# Designing a minibinder for an HMA domain-containing protein from Lachnospiraceae

Target sequence: MVSDSGDITFHKGDKLHIVIDGMMCGMCESHIKDAIRKAVPEAKDVTASHESGEAGFTMAEEENREVLIGKLHAAIDPLGYRIIGDIGVKH

Starting binder sequence: NPLSPEERRLYSMIADMAAHVRSRRDLRRFVRHVKRMERNNPRARRVFAEALREIFRLMGMDEREGLRFFRRN

Predicted structure:
């Protein structure tokens, strides 16, 4: 059931996983990483792969789930990329 | 008017992606991506128009060919 991974808070140390459509090359990876750092300035271990279509980072501070998801959309969507499905914690 | 900081950032990103366009398939993906950017940034329309004009020219298309390609994709 998705609701257990739907905790209303992302916690310090959570490794977030983002599936993204539209990354075509290495420069697209840089665009996504920069957007993540803009949205979450204290994000750690920021990654993006155009080969897998996945991006991720580690939470340095706790934050409300919906607020964080909104910030990620606000930074990524204007760049023409599309976040697919739910953003969640990878174990 | 000179480009705003936001417009310059968007243009730089588009230029980065354009540099990797090698094929007609790449061009199609690029055009579709720019359309999504335009939808999400209506106030920056001139940046997208300029970028599309330039890539079509570099791919050997005249204005009519470029417009047709844009409409089709």
């Amino acid at each position: 059931m998705v609701s257990d991974s739907g905790d209303i808070t992302f916690h310090k140390g959570d490794k977030l996983h983002i599936v993204i459509d539209g990354m075509m090359c290495g420069m697209c990876e840089s665009h996504i990483k920069d957007a993540i750092r803009k949205a979450v300035p204290e994000a750690k271990d920021v990654t993006a792969s155009h080969e897998s279509g996945e991006a991720g980072f580690t939470m340095a501070e706790e934050e409300n789930r919906e607020v964080l998801i909104g910030k990620l959309h606000a930074a990524i969507d204007p760049l023409g990329y599309r976040i697919i499905g739910d953003i969640g914690v990878k174990h | 008017n000179p480009l705003s900081p936001e417009e310059r950032r968007l243009y730089s990103m588009i230029a980065d992606m354009a540099a990797h366009v090698r094929s007609r398939r790449d061009l199609r993906r690029f055009v579709r991506h720019v359309k999504r950017m335009e939808r999400n940034n209506p106030r920056a329309r001139r940046v997208f128009a300029e970028a599309l004009r330039e890539i079509f020219r570099l791919m050997g298309m005249d204005e009519r060919e470029g417009l047709r390609f844009f409409r089709r994709n």

None of these binders was made or tested, and all structures and binding effects are computed predictions.

## Contacts with the target's loops

Trial 1 made the mutation R29K in the binder's second helix, where Arg29 lay against the target's Met24. The variant was predicted to bind about as tightly as the starting design, which was retained. Lys29 kept the contact, probably because lysine, like arginine, offers methionine a long, flexible stretch of hydrocarbon.

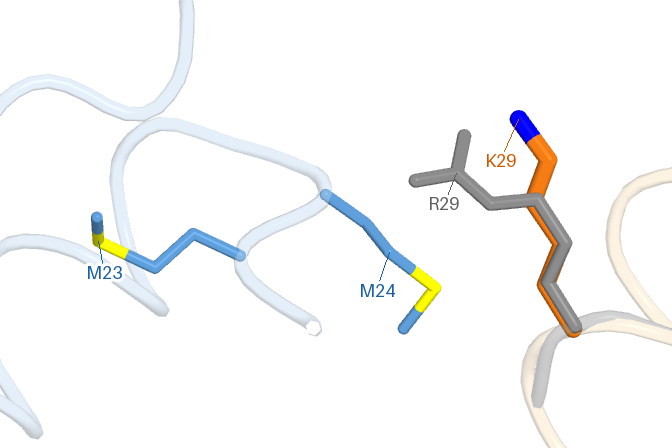
R29K near the target's Met23 and Met24, with the old side chain in gray, the new one in orange and target residues in blue. Only one of the repeated predictions is pictured each time, with dashes for its possible hydrogen bonds; the text counts only contacts that most of the models share.

Farther along that helix, Arg36 rested on the target's Gly80 and hydrogen-bonded to its backbone. Trial 2 introduced R36Q. Predicted binding weakened, and the mutation was dropped. The variant had no reliably modelled position on the target. Glutamine can donate hydrogen bonds, but it may lack the reach and geometry that suited arginine to this backbone.

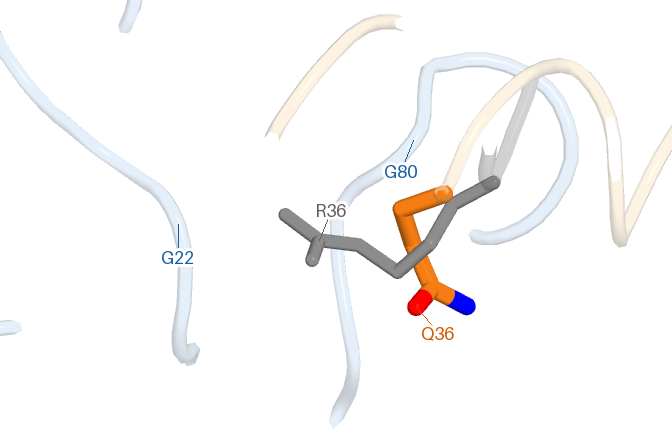
R36Q with the target's Gly22 and Gly80.

Trial 3 applied H20A to the binder's first helix, where His20 touched the target's Cys25 and Met27. This variant was predicted to bind more tightly and became the best design so far. Ala20 touched only Cys25, while the binder's Met37 gained contact with the target's Gly80. Removing the ring may have let the binder settle more closely.

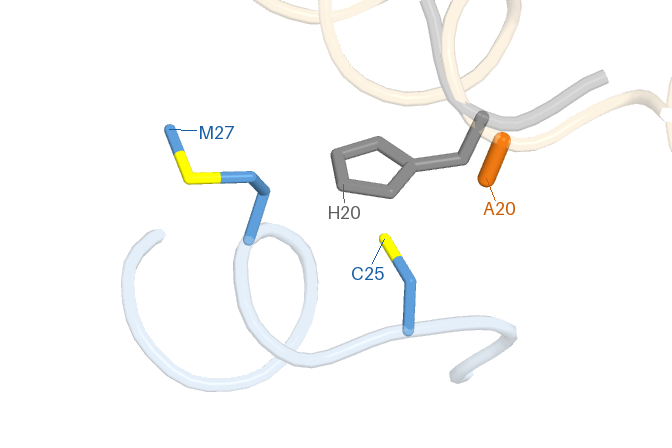
H20A beside the target's Cys25 and Met27.

## The first helix and its neighbors

With Ala20 in place, trial 4 tested L10R. Leu10, in the binder's first helix, only grazed the target's Pro78 and Leu79. The variant was predicted to bind much more weakly and was discarded. No dependable arrangement of the complex emerged. Arginine may have brought an unpaired charge against these nonpolar residues, or disturbed the binder's own packing.

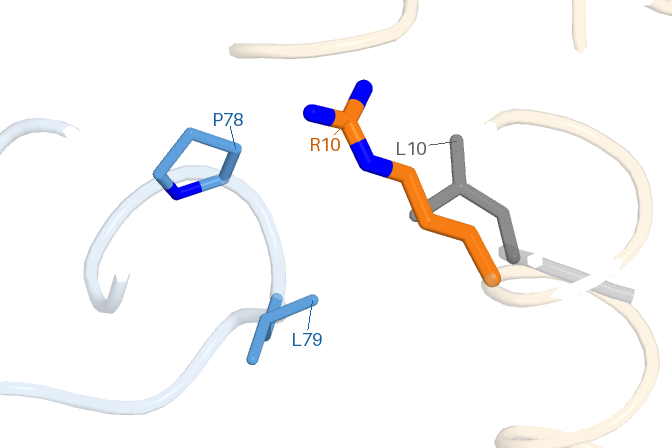
L10R near the target's Pro78 and Leu79.

Trial 5 replaced the same lightly touching leucine through L10M. Predicted binding was essentially unchanged, so Leu10 stayed. Met10 made no persistent contact with the target. The leucine's contacts therefore seemed dispensable, which suggested that the previous loss came from adding arginine.

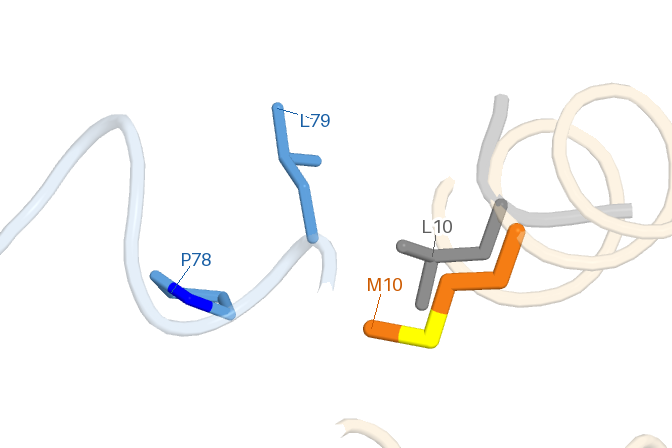
L10M near the target's Pro78 and Leu79.

The binder's Asp16, also in the first helix, lay against the target's helical residues Met27 and His31 and hydrogen-bonded to the histidine. Trial 6 made the mutation D16N. Much weaker binding was predicted, and Asp16 was kept. The variant could not be placed on the target with confidence. Asparagine has nearly the same shape as aspartate, so the negative charge, or the carboxylate's strength as a hydrogen-bond acceptor, probably mattered.

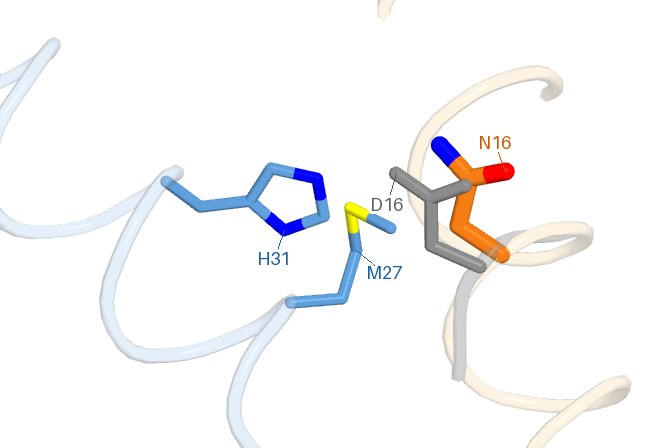
D16N with the target's Met27 and His31.

Trial 7 introduced H33N in the neighboring second helix. The binder's His33 nestled against the target's Gly22, Gly80 and Tyr81 and hydrogen-bonded to the backbone of Leu79. The variant was predicted to bind far more weakly than the best design so far and was set aside. Its position was uncertain. Asparagine can mimic some of histidine's hydrogen bonding, but probably could not replace the ring's broad contact surface.

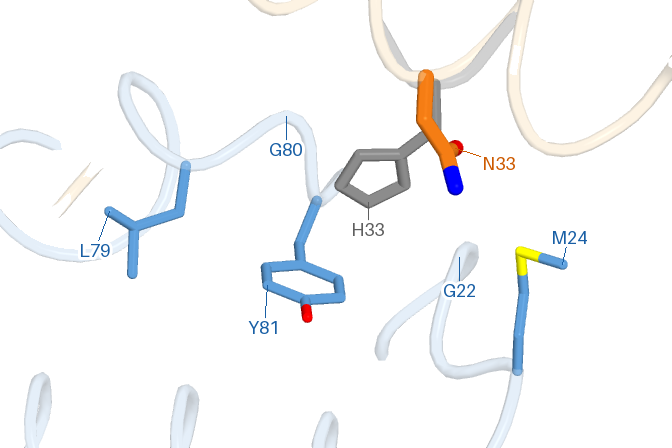
H33N, laid onto the earlier design's pose, with the target's Gly22, Leu79, Gly80 and Tyr81.

Back in the first helix, the binder's Met17 contacted the target's Cys28. Trial 8 tested M17K. Predicted binding became much weaker, and the methionine remained. The complex had no well-defined arrangement. Although lysine is similarly long and flexible, its charged tip would probably be costly to shield from water where an uncharged methionine had fitted.

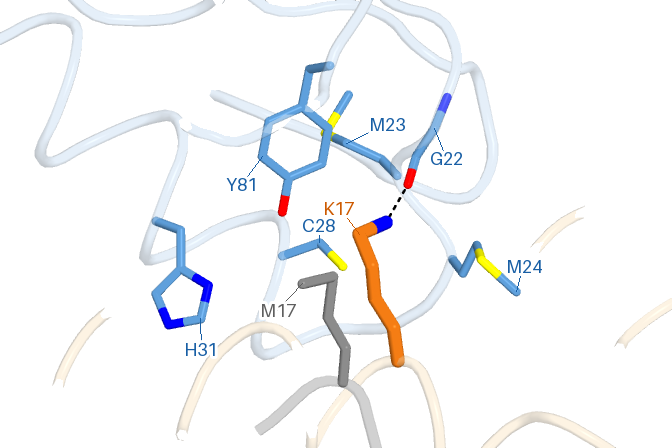
M17K among the target's Met24, Cys28, His31 and Tyr81.

## Packing against Met24, His31 and Leu79

Trial 9 returned to the binder's Arg29 and its contact with the target's Met24, this time with R29Y. The variant was predicted to bind more weakly and was not kept. Tyr29 still lay against Met24, but the binder's His33 lost contact with the target's Gly22, and its Met37 with Gly80. The rigid ring may have displaced the second helix in a way that flexible arginine and lysine did not.

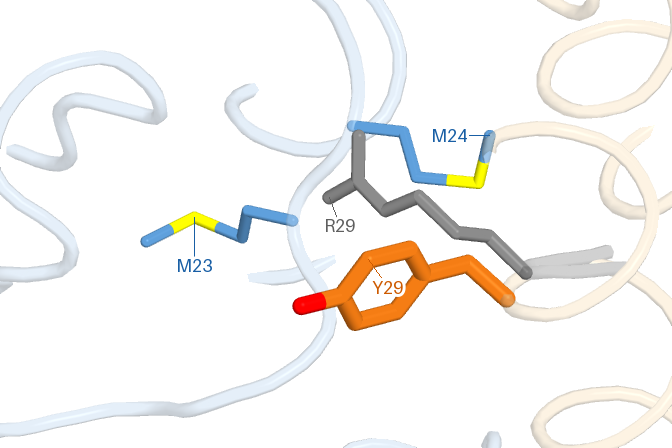
R29Y near the target's Met23 and Met24.

In trial 10, M13F replaced a methionine in the binder's first helix that rested on the target's His31 and Leu79. Weaker binding was predicted, so Met13 was retained. Phe13 touched the same residues, leaving the loss unexplained by contacts alone. A flexible chain may simply have fitted this space better than a ring.

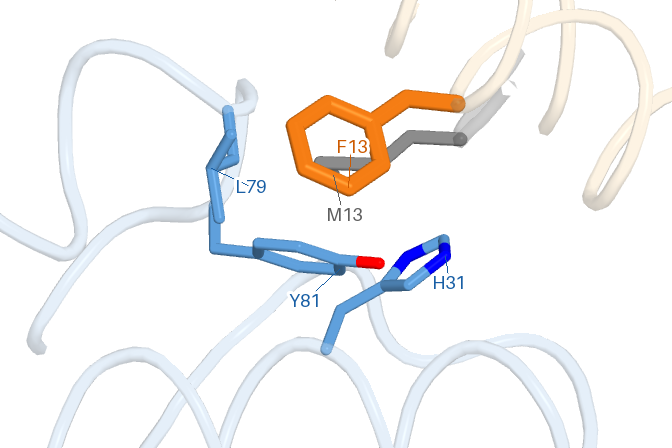
M13F with the target's His31, Leu79 and Tyr81.

Trial 11 used R29G to remove the binder side chain that lay on the target's Met24. This variant was predicted to bind more weakly than the best design so far, and Arg29 again stayed. Gly29 scarcely reached Met24, and the binder's Asn40 no longer rested on the target's Asp77. Glycine probably gave up useful packing and may also have loosened the helix.

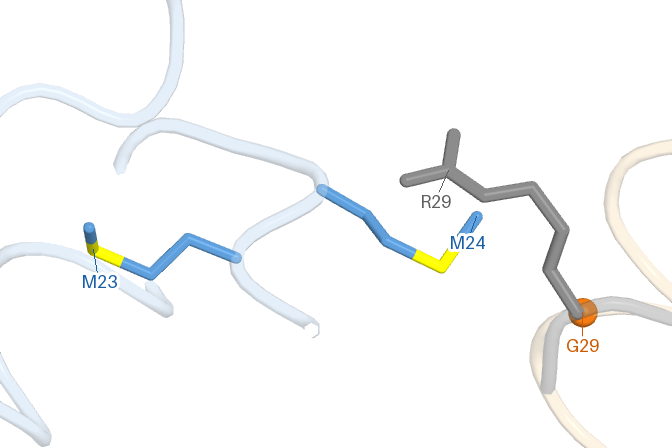
R29G near the target's Met23 and Met24.

## The amino terminus and the loop-facing surface

Trial 12 made the mutation N1D at the binder's amino terminus, where Asn1 had no lasting contact with the target. Predicted binding hardly changed, and the mutation was not carried forward. Asp1 also stayed clear of the target, which probably explained the indifference. Elsewhere, the binder's Arg36 came near the target's similarly charged Arg82, without evident cost.

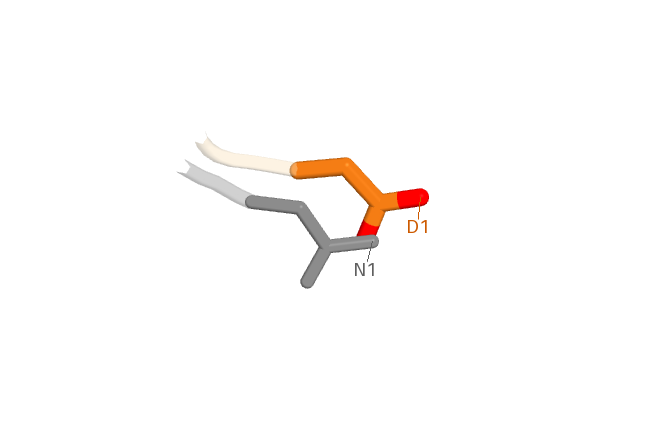
N1D, with no target residue close enough to be drawn.

Trial 13 tested R36K on the binder's arginine that touched the target's Gly80 and hydrogen-bonded to its backbone. The variant was predicted to bind more weakly and was dropped. Lys36 still touched Gly80 and formed a salt bridge with the target's Asp21, but the backbone hydrogen bond disappeared. The binder's His33 also lost contact with Gly22, and its Met37 with Gly80. Taken with the glutamine result, this suggested that arginine's guanidinium group supplied something that neither a positive charge nor an amide could replace.

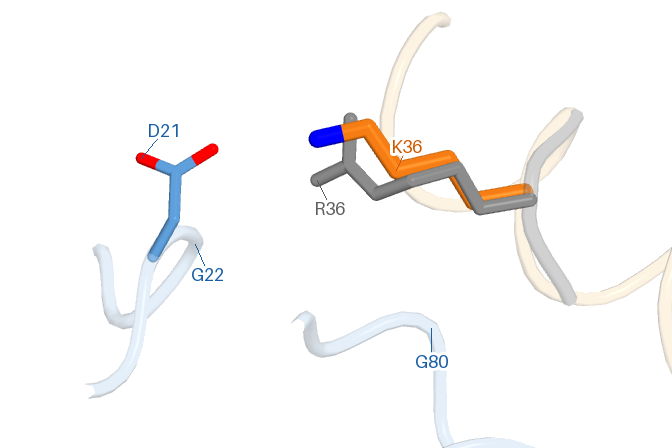
R36K with the target's Asp21, Gly22 and Gly80.

Trial 14 applied H33D to the binder's histidine, which sat against the target's Gly22, Gly80 and Tyr81 and bonded to the Leu79 backbone. Far weaker binding was predicted, and His33 remained. No trustworthy placement was found. Aspartate lacks the ring, and its carboxylate would probably be repelled by backbone carbonyl oxygens to which histidine could donate a hydrogen bond.

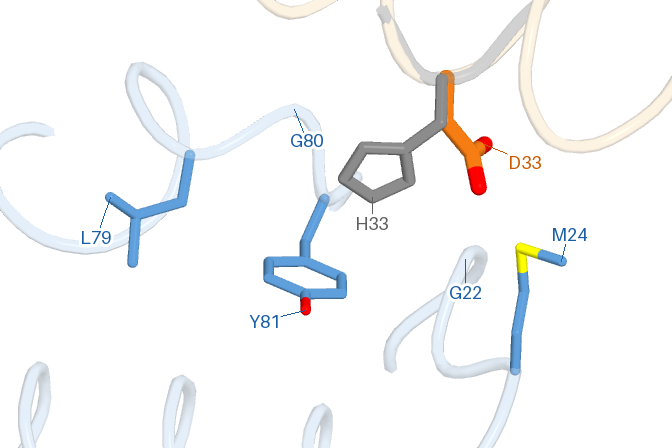
H33D, laid onto the earlier design's pose, with the target's Gly22, Leu79, Gly80 and Tyr81.

The binder's Ala20, introduced in trial 3, touched the target's Cys25. Trial 15 made the mutation A20K. The variant was predicted to bind much more weakly, so alanine was kept. Its orientation on the target was unresolved. Since alanine had also outperformed histidine, space here was probably limited, and lysine's charge may have added a further penalty.

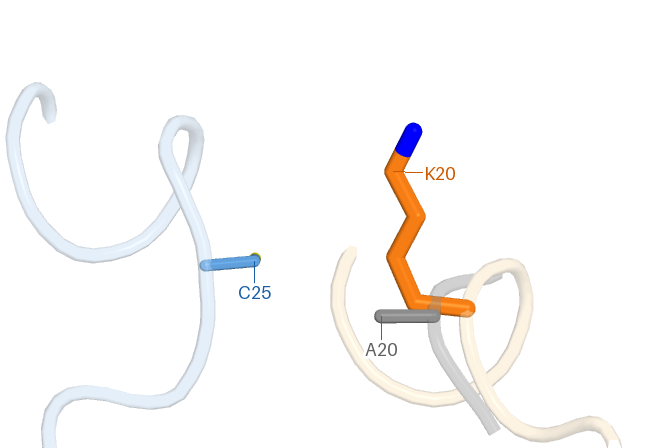
A20K beside the target's Cys25.

## Along the second helix

Trial 16 introduced F30L, replacing a binder phenylalanine that only brushed the target's Met24. Tighter binding was predicted, and this variant, carrying both H20A and F30L, became the best design so far. Leu30 likewise only brushed Met24, while the binder's Arg36 now lay against the target's Arg82 despite their like charges. These contacts did not clearly explain the gain. The smaller side chain may have subtly improved how the binder's helices sat together.

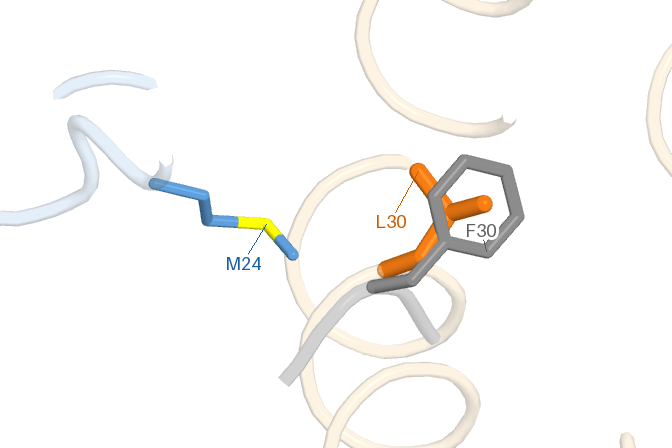
F30L near the target's Met24.

In this design, the binder's His33 still hydrogen-bonded to the target's Leu79 backbone and touched Gly80 and Tyr81. Trial 17 tested H33E. The variant was predicted to bind much more weakly and was discarded. It could not be confidently positioned, and glutamate's extra length had not overcome the problem seen with aspartate. Because neutral asparagine had also fared poorly, the missing ring was a likelier common cause than charge alone.

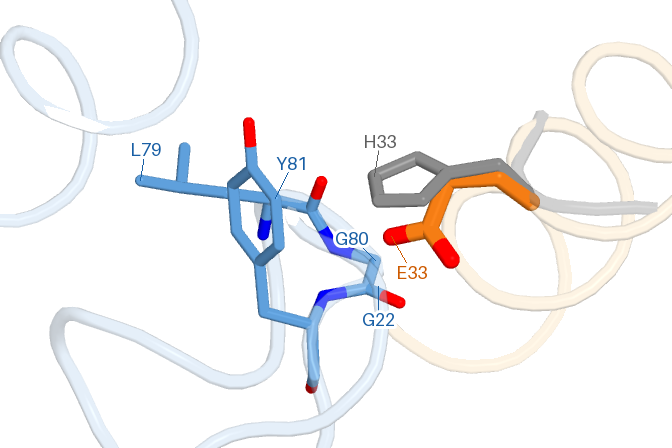
H33E, laid onto the earlier design's pose, with the target's Gly22, Leu79, Gly80 and Tyr81.

At the end of the second helix, the binder's Asn40 touched the target's Asp77 and hydrogen-bonded to its backbone. Trial 18 made the mutation N40H. This variant was predicted to bind much more tightly and became the best design so far. His40 gave up the hydrogen bond but lay against both Asp77 and Pro78. The binder's adjacent Asn41 stopped packing against Pro78, although it still hydrogen-bonded to that residue's backbone. The histidine ring probably covered this end of the target's helix more effectively than the small amide had.

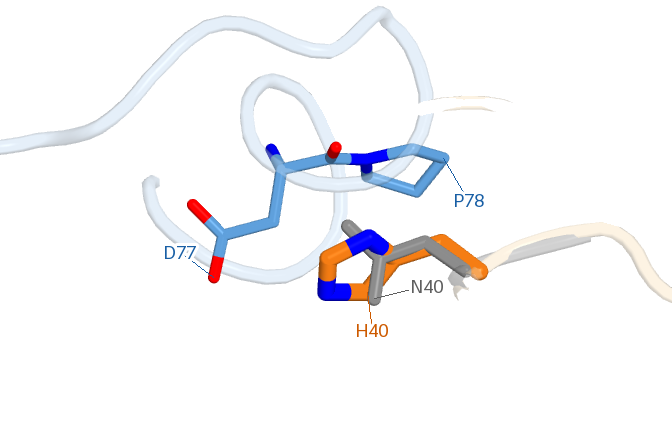
N40H with the target's Asp77 and Pro78.

## What the predictions favor at this interface

The best design overall combined H20A, F30L and N40H. It was predicted to bind much more tightly than the starting design, and its interface was modelled with confidence.

Final binder sequence: NPLSPEERRLYSMIADMAAAVRSRRDLRRLVRHVKRMERHNPRARRVFAEALREIFRLMGMDEREGLRFFRRN

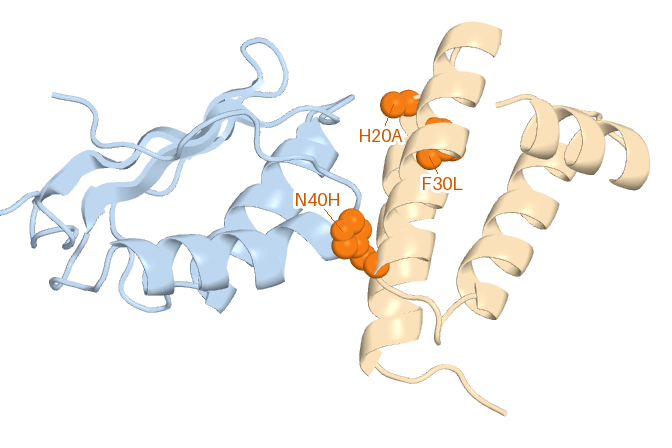
The whole final complex, with the target in pale blue, the binder in pale orange and the side chains that differ from the start as orange spheres.

On the binder's first helix, the predictions favored flexible, uncharged Met13 against the target's His31 and Leu79, and Met17 against Cys28. They also favored the carboxylate of Asp16 beside the target's His31 and a small residue, Ala20, against Cys25. Leucine or methionine served at binder position 10.

On the second helix, they favored a long, flexible arginine or lysine at position 29 over the target's Met24, with leucine in preference to phenylalanine at position 30. The binder's His33 and Arg36 appeared to anchor it along the target's Leu79 to Tyr81, combining packing with backbone hydrogen bonds, while His40 supplied a ring against Asp77 and Pro78. The binder's Met37 and Asn41 also met this stretch, but were never varied.

The predictions argued against arginine at binder position 10, lysine at 17 or 20, aromatic rings at 13 or 29, and glycine at 29. Even conservative replacements of Asp16, His33 and Arg36 were predicted to weaken binding, so these side chains were best left intact.